Q: What chemical problem does this site pose?

A: The target, a bacterial RNA-binding S4 domain-containing protein, presents leucine and isoleucine side chains among charged residues and exposed backbone. An antibody Fv has to cover the greasy parts while giving the polar groups partners in place of water.

Q: Here is the target: MSMPKTPHVVIISEEPIRLGQFFKLANLAQDGLDAKRVIQQGDVLVNGVLEIRRGRKLGHGDQVKLQDALYLIQLVTNGEIEKG

And the starting Fv: VH: EVQLQESGPSLVKPSQTLSLTCSVTGDSVTSGAWSWIRKFPGNKLEYMGYIASSGETGYHPSLKSRISITRDTSKNQYYLQLNSVTTEDTATYYCARVIMDYWGQGTSVTVSS VL: DIVLTQSPATLSVTPGDSVSLSCRASQSIEEELHWYQQKSHESPRLLIKYTDELQSGIPSRFSGSGSGTDFTLSINSVETEDFGMYFCQQVYEMPYTFGGGTKLEIK

Predicted complex (target, then binder):
């Protein structure tokens, strides 16, 4: 029996961020070359849709899926999570 | 080196289902995303859809009601199924990685009575 | 769907000429445009990705430029092996549509 997947929360302080920048902020790739390869070869979904653009803009509430890992973008300003 | 090879029938009758196979070597069909593209007579290219590494699919809206892209990870193959074909589906069909740096050689499909 | 309009439809040149091929999008696609070459009886070959990134193995006489809605593929000093069809493709949003093509032919 597999457990339901819970997203890894990735905190951002300003929106939007680019998908390539998300990889650096989330420590998923060590440099832009790794993020470029992963995104462009088609390993990334944004909100359930294939995304091959490193420049795709992300904001609060966006979900990034890399293979089986799911990430939720949350904007935090003044120590509070942005709502809706 | 990544190589892709299309296979399937060259002639399909109208109203039947077109089924094509893409055999992939040098890379895994579970890594990255994989596409089907077709070229009509007159040099018009159409992106038909993809299957992503997660198994999620995306289709051209005009084909969504009759297209299916699936895969068999044990054979390292992915498939195109196009239902209810007409003569307007006559084309050369290509499989390719989503970035399209590697393409199969193409397979010519004629839809005719 | 995003429509890509390529011009001219046919371009007749002599080897050694420098040429530019145009691709115009019906809406902004930022820099998300690829260029392909297809010779007779061959599969398409990726030349340029994301407007200006030269694909590995493609000669440096090929270059790309543009942004938004207007894009250009340039070939500096056309060689005999360059004749064939050229297509642009947007990868901004599904469906990833192609242009109608430009035929580059010997004068």
């Amino acid at each position: 029996m597999s457990m339901p997947k819970t997203p890894h929360v990735v905190i951002i302080s300003e929106e939007p961020i680019r998908l390539g920048q998300f990889f650096k902020l989330a420590n998923l790739a060590q440099d832009g070359l790794d993020a470029k390869r992963v995104i462009q070869q088609g390993d990334v979904l944004v909100n359930g849709v294939l995304e091959i653009r490193r420049g795709r803009k992300l904001g609060h509430g966006d979900q990034v899926k890399l293979q089986d890992a799911l990430y939720l973008i949350q904007l935090v300003t003044n120590g509070e999570i942005e709502k809706g | 080196e990544v190589q892709l090879q299309e296979s399937g029938p060259s002639l399909v009758k109208p109203s039947q289902t077109l089924s094509l196979t893409c055999s992939v070597t040098g890379d895994s069909v579970t890594s990255g995303a994989w596409s089907w593209i077709r070229k009509f007579p007159g040099n018009k290219l159409e992106y038909m859809g993809y299957i992503a590494s997660s198994g999620e699919t995306g289709y051209h809206p005009s084909l969504k009601s009759r297209i299916s892209i699936t895969r068999d990870t044990s054979k390292n193959q992915y498939y195109l199924q196009l239902n209810s074909v007409t003569t307007e589906d006559t084309a050369t069909y290509y499989c390719a990685r989503v970035i399209m740096d590697y393409w199969g050689q193409g397979t010519s499909v004629t839809v005719s009575s | 769907d995003i429509v890509l309009t390529q011009s001219p439809a046919t371009l007749s040149v002599t080897p050694g000429d420098s040429v530019s091929l145009s691709c115009r999008a019906s809406q902004s696609i930022e820099e998300e445009l690829h260029w392909y070459q297809q010779k007779s009886h061959e599969s398409p070959r990726l030349l340029i990705k994301y407007t200006d990134e030269l694909q590995s193995g493609i000669p440096s006489r090929f270059s790309g430029s543009g942004s938004g809605t207007d894009f250009t593929l340039s070939i500096n000093s056309v060689e005999t092996e360059d004749f064939g069809m050229y297509f642009c493709q947007q990868v901004y949003e599904m469906p990833y549509t192609f242009g109608g093509g430009t035929k580059l032919e010997i004068k």

How do they meet?

A: Numbering is sequential along each chain, and residues without a VH or VL label belong to the target. The VH loops lie over Q41, G42, D43, L45 and L50, while VL covers K36, Q40, I52 and R53. All structures here, and all verdicts on binding, are computed rather than measured.

Q: What does a mutant with VH V29I and VH I99P do?

A: It is predicted to be tolerated, with no real gain. VH position 29 in CDR-H1 makes no lasting target contact, and VH position 99 in CDR-H3 only grazes Q40 with either side chain. VH E56 picks up a salt bridge to K65, but the starting design remains the running best.

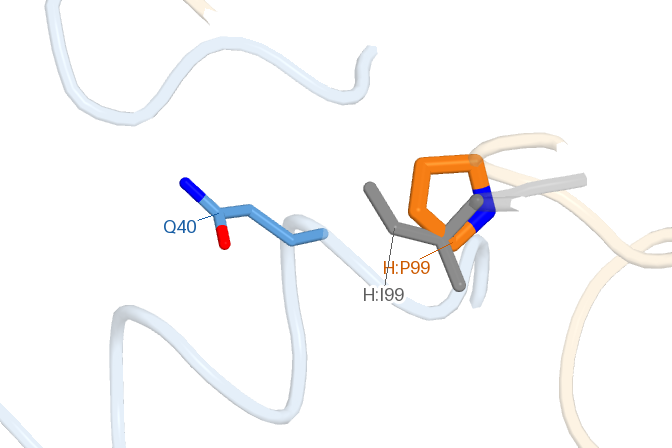
VH I99P beside target Q40, with the old side chain in gray, the new one in orange and target residues in blue. Throughout, dashed lines are the polar contacts of just the one model drawn; the text follows the consensus of the predictions, so the two can differ.

Q: How about VL E32D, VL E93Q and VL Y96W?

A: This mutant comes out ahead in the prediction and becomes the running best. In CDR-L1, the shorter VL D32 still lies against R53 and now forms a salt bridge with it. In CDR-L3, VL W96 packs against I52, which tyrosine only brushed, while VL position 93 stays clear of the target. VL M94 also settles on L50, and the salt bridge from VH E56 to K65 appears. Better charge pairing and hydrophobic coverage are both plausible causes, but no swap can take sole credit.

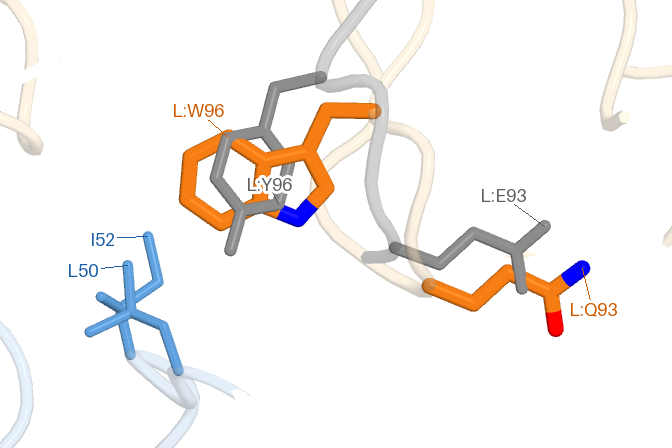
VL Y96W and VL E93Q with target L50 and I52.

Q: And VH E56I with VH V98L and VL W96F?

A: Together they are predicted to be severely damaging, and no reliable pose emerges. Isoleucine cannot pair with K65 as VH E56 did, phenylalanine offers I52 less surface, and leucine enlarges VH V98, which skimmed Q40, Q41, G42 and L50. Any of these could be responsible.

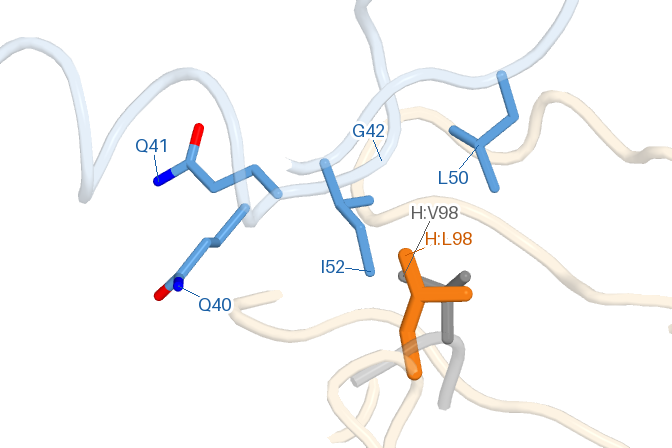
VH V98L with target Q40, Q41, G42, L50 and I52.

Q: What happens with VH Y50Q alone?

A: It is predicted to weaken binding drastically, leaving the docking uncertain. This CDR-H2 tyrosine rests on L50 and hydrogen-bonds to its backbone. Glutamine can form hydrogen bonds too, but presumably cannot reproduce the reach and flat surface of the ring.

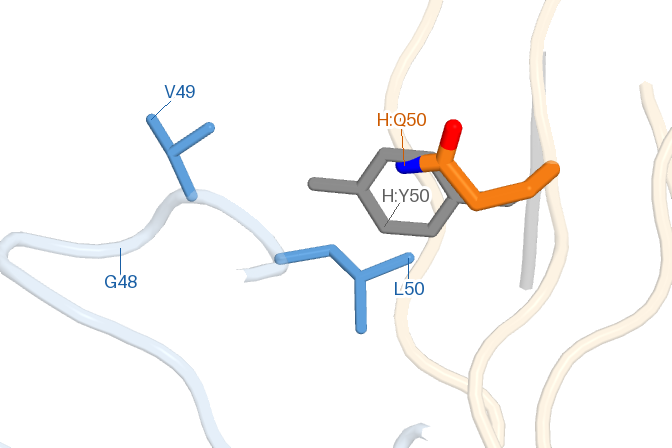
VH Y50Q with target G48, V49 and L50.

Q: What about VH A52P with VH E56R?

A: The pair falls far behind in the prediction, with no trustworthy pose. VH A52 only brushed L45, but proline may strain CDR-H2. Arginine also puts a positive charge where glutamate paired with K65. The two effects cannot be separated.

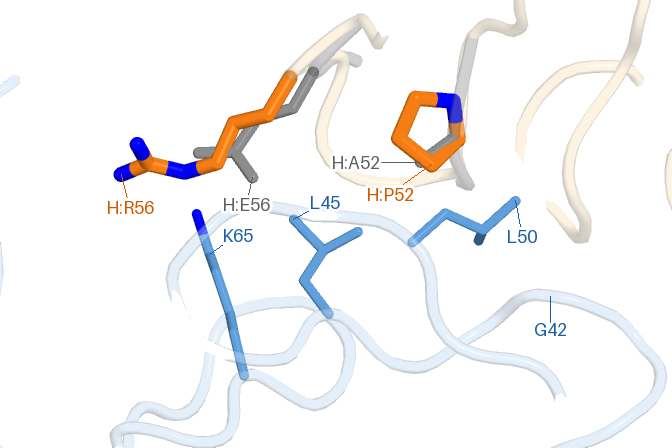
VH E56R and VH A52P, laid onto the earlier design's pose, with target G42, L45, L50 and K65.

Q: And VH E56K, VL E30M and VL M94K?

A: This mutant underperforms in silico. The pose shifts, and VH K56 leaves L45 and K65 to lie against Q67 and form a salt bridge with D68. VL K94 merely grazes V49 where methionine covered L50, and VL M30 loses glutamate's faint touch on R53 and K57. VH A52 and VH S53 find new contacts with G42 and Q41, but VH G32 and VH A33 lose their backbone hydrogen bonds to D43 and Q41. The new contacts apparently do not repay the old.

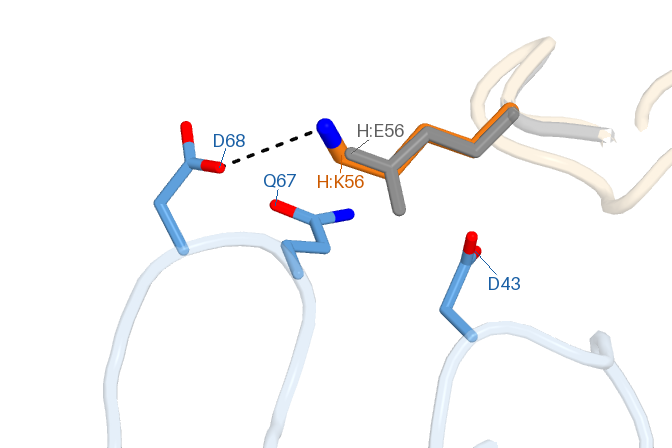
VH E56K with target D43, Q67 and D68, the old binder laid onto the new pose.

Q: How do VH A33Y, VL Y50Q and VL E53W fare?

A: They are expected to hurt badly, and the complex has no dependable pose. VH A33 sat against G42 and L50, probably with little room for a ring. In CDR-L2, VL Y50 lay on Q40 and hydrogen-bonded to the I52 backbone, while VL E53 paired with K36. All these sites change at once, so blame stays shared.

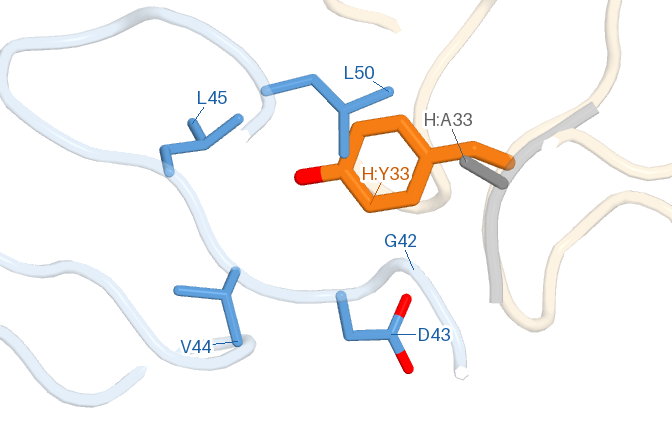
VH A33Y with target G42, D43, V44, L45 and L50.

Q: What does VL H34Y do?

A: The swap is predicted to be neutral. The CDR-L1 histidine had no stable contact, and tyrosine only just reaches I52. VH V98 gains packing on L50, but the running best is unchanged.

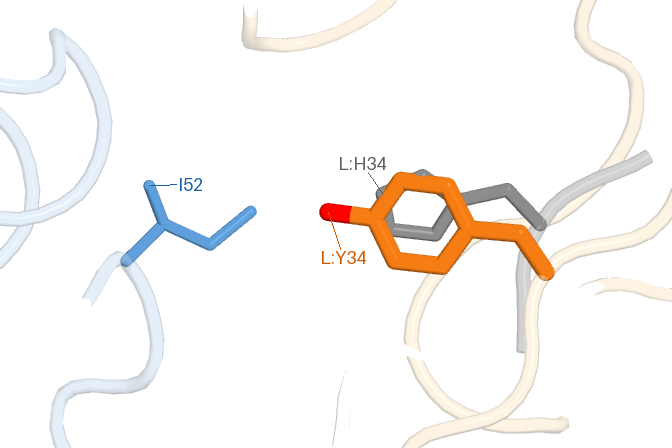
VL H34Y near target I52.

Q: And VL W96R?

A: Predicted binding weakens sharply, and no convincing pose remains. Tryptophan covered I52, so arginine likely brings a charge into a hydrophobic patch with nothing to compensate it.

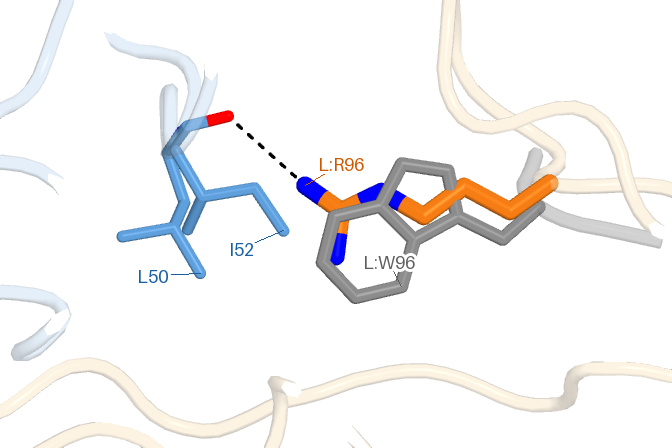
VL W96R with target L50 and I52.

Q: What about VH Y50N with VH I99T?

A: The mutant comes out behind in the prediction. VH N50 still packs against L50 but loses the hydrogen bond to its backbone. VH T99 now meets Q41, and VH V98 meets L50. Losing tyrosine is the likely cost, though the contacts do not explain why this mutant holds a pose when VH Y50Q does not.

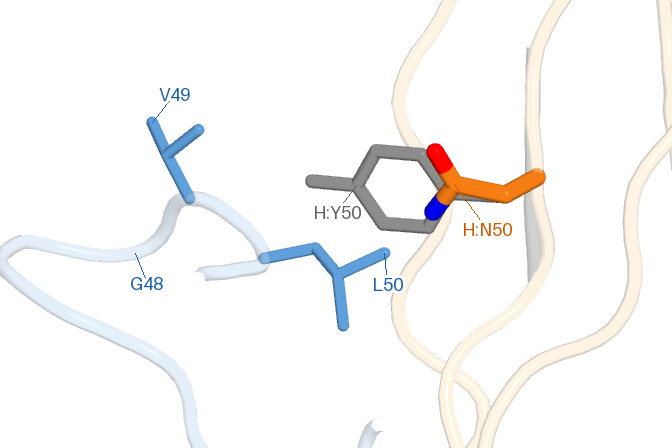
VH Y50N with target G48, V49 and L50.

Q: How does VH S54G fare?

A: It is predicted to be advantageous and is kept in the running best. The CDR-H2 serine only brushed L45 and Q67, and glycine makes no lasting contact. VL E53 gains a salt bridge to R54, while VH S53 loses a hydrogen bond to D43 and VL M94 comes off L50. That mixed exchange does not explain the gain; glycine may let the loop turn more comfortably.

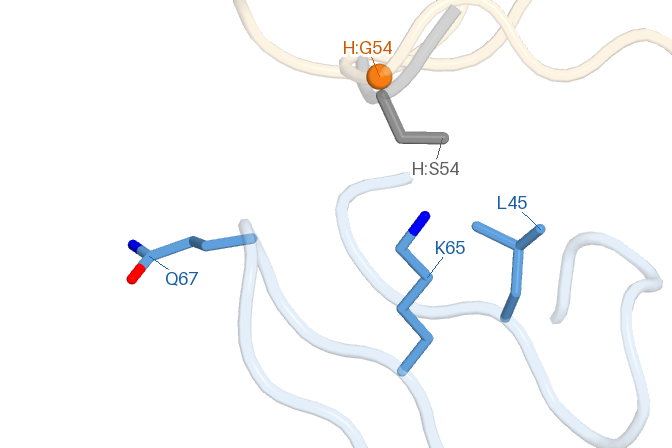
VH S54G with target L45, K65 and Q67.

Q: And VL T51S?

A: It is predicted to be tolerated, without benefit. Neither side chain at this CDR-L2 position engages the target, so the running best stands.

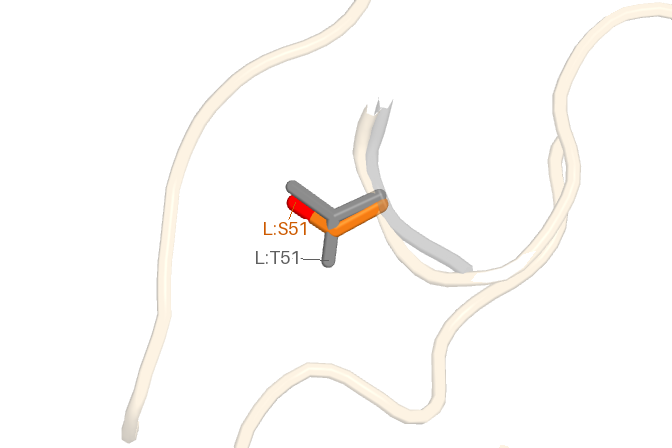
VL T51S, with no target residue close enough to draw.

Q: What about VL E31G?

A: Predicted binding stays about level, and the swap is not kept. This CDR-L1 position has no steady target partner before or after.

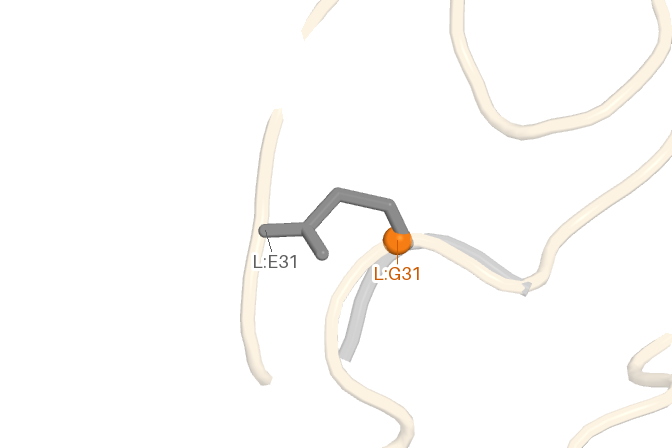
VL E31G, with no target residue near enough to show.

Q: What does VH A52F do?

A: It is expected to hurt. Where alanine just touched L45, phenylalanine spreads over G42, D43, V44, L45 and L50, and VL M94 regains L50. Yet VH A33 loses its packing on G42. The ring may wedge CDR-H1 out of its close fit, so more contact need not mean a better interface.

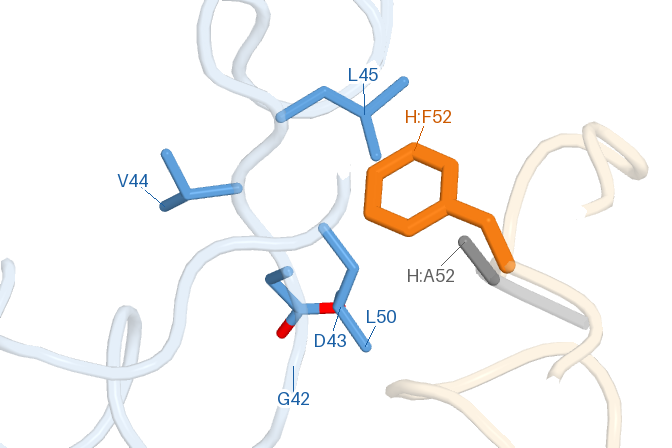
VH A52F with target G42, D43, V44, L45 and L50.

Q: And VH I99P together with VL E31G?

A: This pair outperforms the running best in silico and replaces it. VH P99 grazes Q40 and I52 as isoleucine did, and VL G31 stays out of contact. The gains lie in CDR-L3, where VL Y92 packs on R53, and VL M94 and VL W96 pack on L50. Proline may stiffen CDR-H3 and help seat its neighbors. However, each swap appeared earlier in a neutral mutant, so the benefit may depend on context.

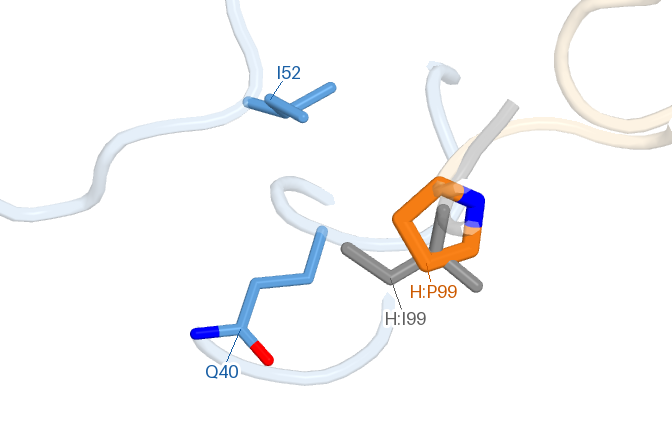
VH I99P with target Q40 and I52.

Q: What about VL G31E, VL T51S and VL M94Q?

A: The prediction is essentially unchanged, so none is carried forward. VL positions 31 and 51 remain off the target. VL Q94 only skims V49 and L50, suggesting that methionine's packing on L50 is dispensable.

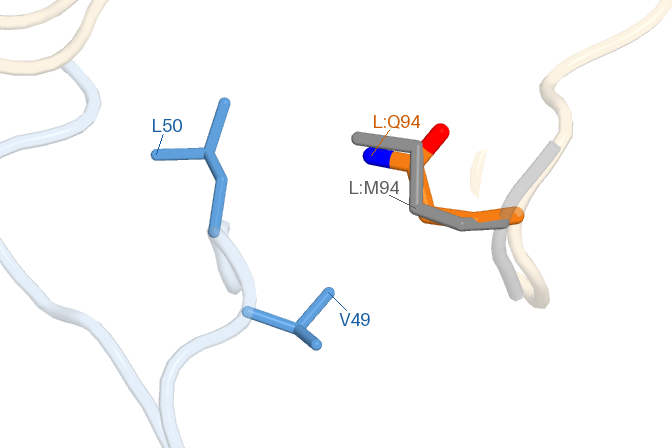
VL M94Q with target V49 and L50.

Q: How do VH Y50I, VH E56W and VL Y50L fare?

A: The mutant underperforms heavily in silico and yields no credible pose. The new side chains cannot make the tyrosines' hydrogen bonds to the L50 and I52 backbone, or the salt bridge to K65. Hydrophobic bulk seems a poor substitute, though no loss is isolated.

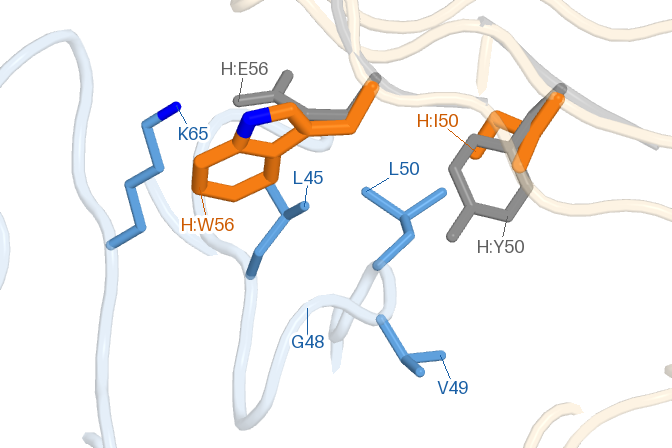
VH E56W and VH Y50I, laid onto the earlier design's pose, with target L45, G48, V49, L50 and K65.

Q: And VL Y50R?

A: It is predicted to weaken binding. Arginine only grazes Q40 and gives up the hydrogen bond to the I52 backbone, while VH V98 loses its packing on I52. A new hydrogen bond from VL K49 to Q40 apparently cannot replace what tyrosine supplied.

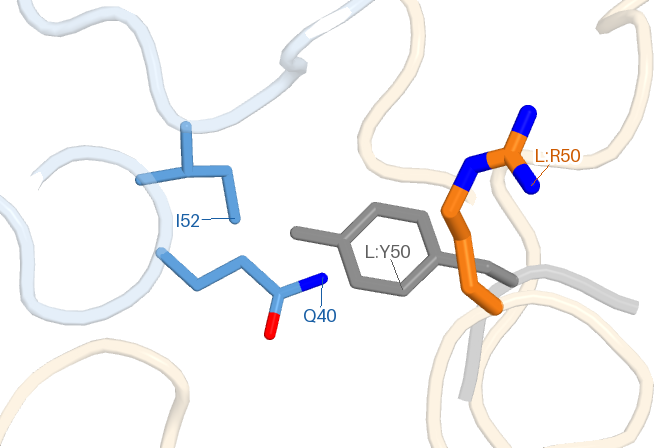
VL Y50R with target Q40 and I52.

Q: Which design is best overall?

A: The one carrying VH S54G and VH I99P with VL E31G, VL E32D, VL E93Q and VL Y96W. It comes out far ahead of the start in the prediction, with a confidently modelled interface.

Its sequence is: VH: EVQLQESGPSLVKPSQTLSLTCSVTGDSVTSGAWSWIRKFPGNKLEYMGYIASGGETGYHPSLKSRISITRDTSKNQYYLQLNSVTTEDTATYYCARVPMDYWGQGTSVTVSS VL: DIVLTQSPATLSVTPGDSVSLSCRASQSIEGDLHWYQQKSHESPRLLIKYTDELQSGIPSRFSGSGSGTDFTLSINSVETEDFGMYFCQQVYQMPWTFGGGTKLEIK

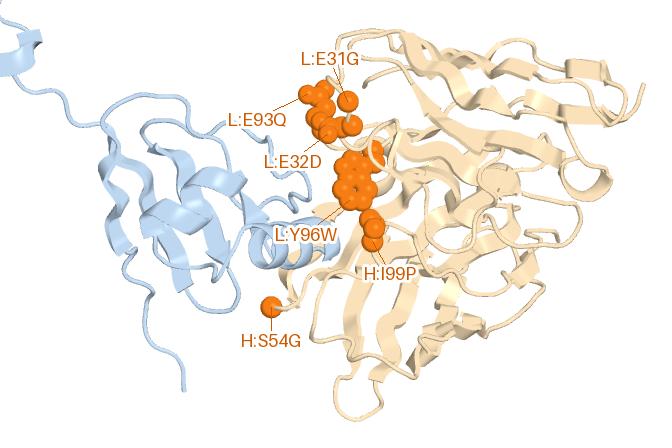
The final complex, with the target in pale blue, the binder in pale orange and side chains that differ from the start as orange spheres.

Q: What does this target want from a binder?

A: The predictions favor hydrophobic cover over L50 and I52, supplied by VL W96 with VH V98 and VL V91. They favor tyrosine at both VH 50 and VL 50, combining ring packing with hydrogen bonds to the target backbone. Around that center, the best design pairs acids with bases: VH E56 with K65, VL D32 with R53 and VL E53 with K36, although none was changed alone. VL Y92 adds packing and a backbone hydrogen bond at R53.

Small residues appear to suit VH 33 and VH 52, keeping CDR-H1 close to Q41, G42 and D43. Glycine is favored at VH 54, and proline at VH 99 in the final context. The predictions argue against replacing either central tyrosine, putting arginine at VL 96 or forcing a ring into VH 52, and, less directly, against removing the acid that faces K65.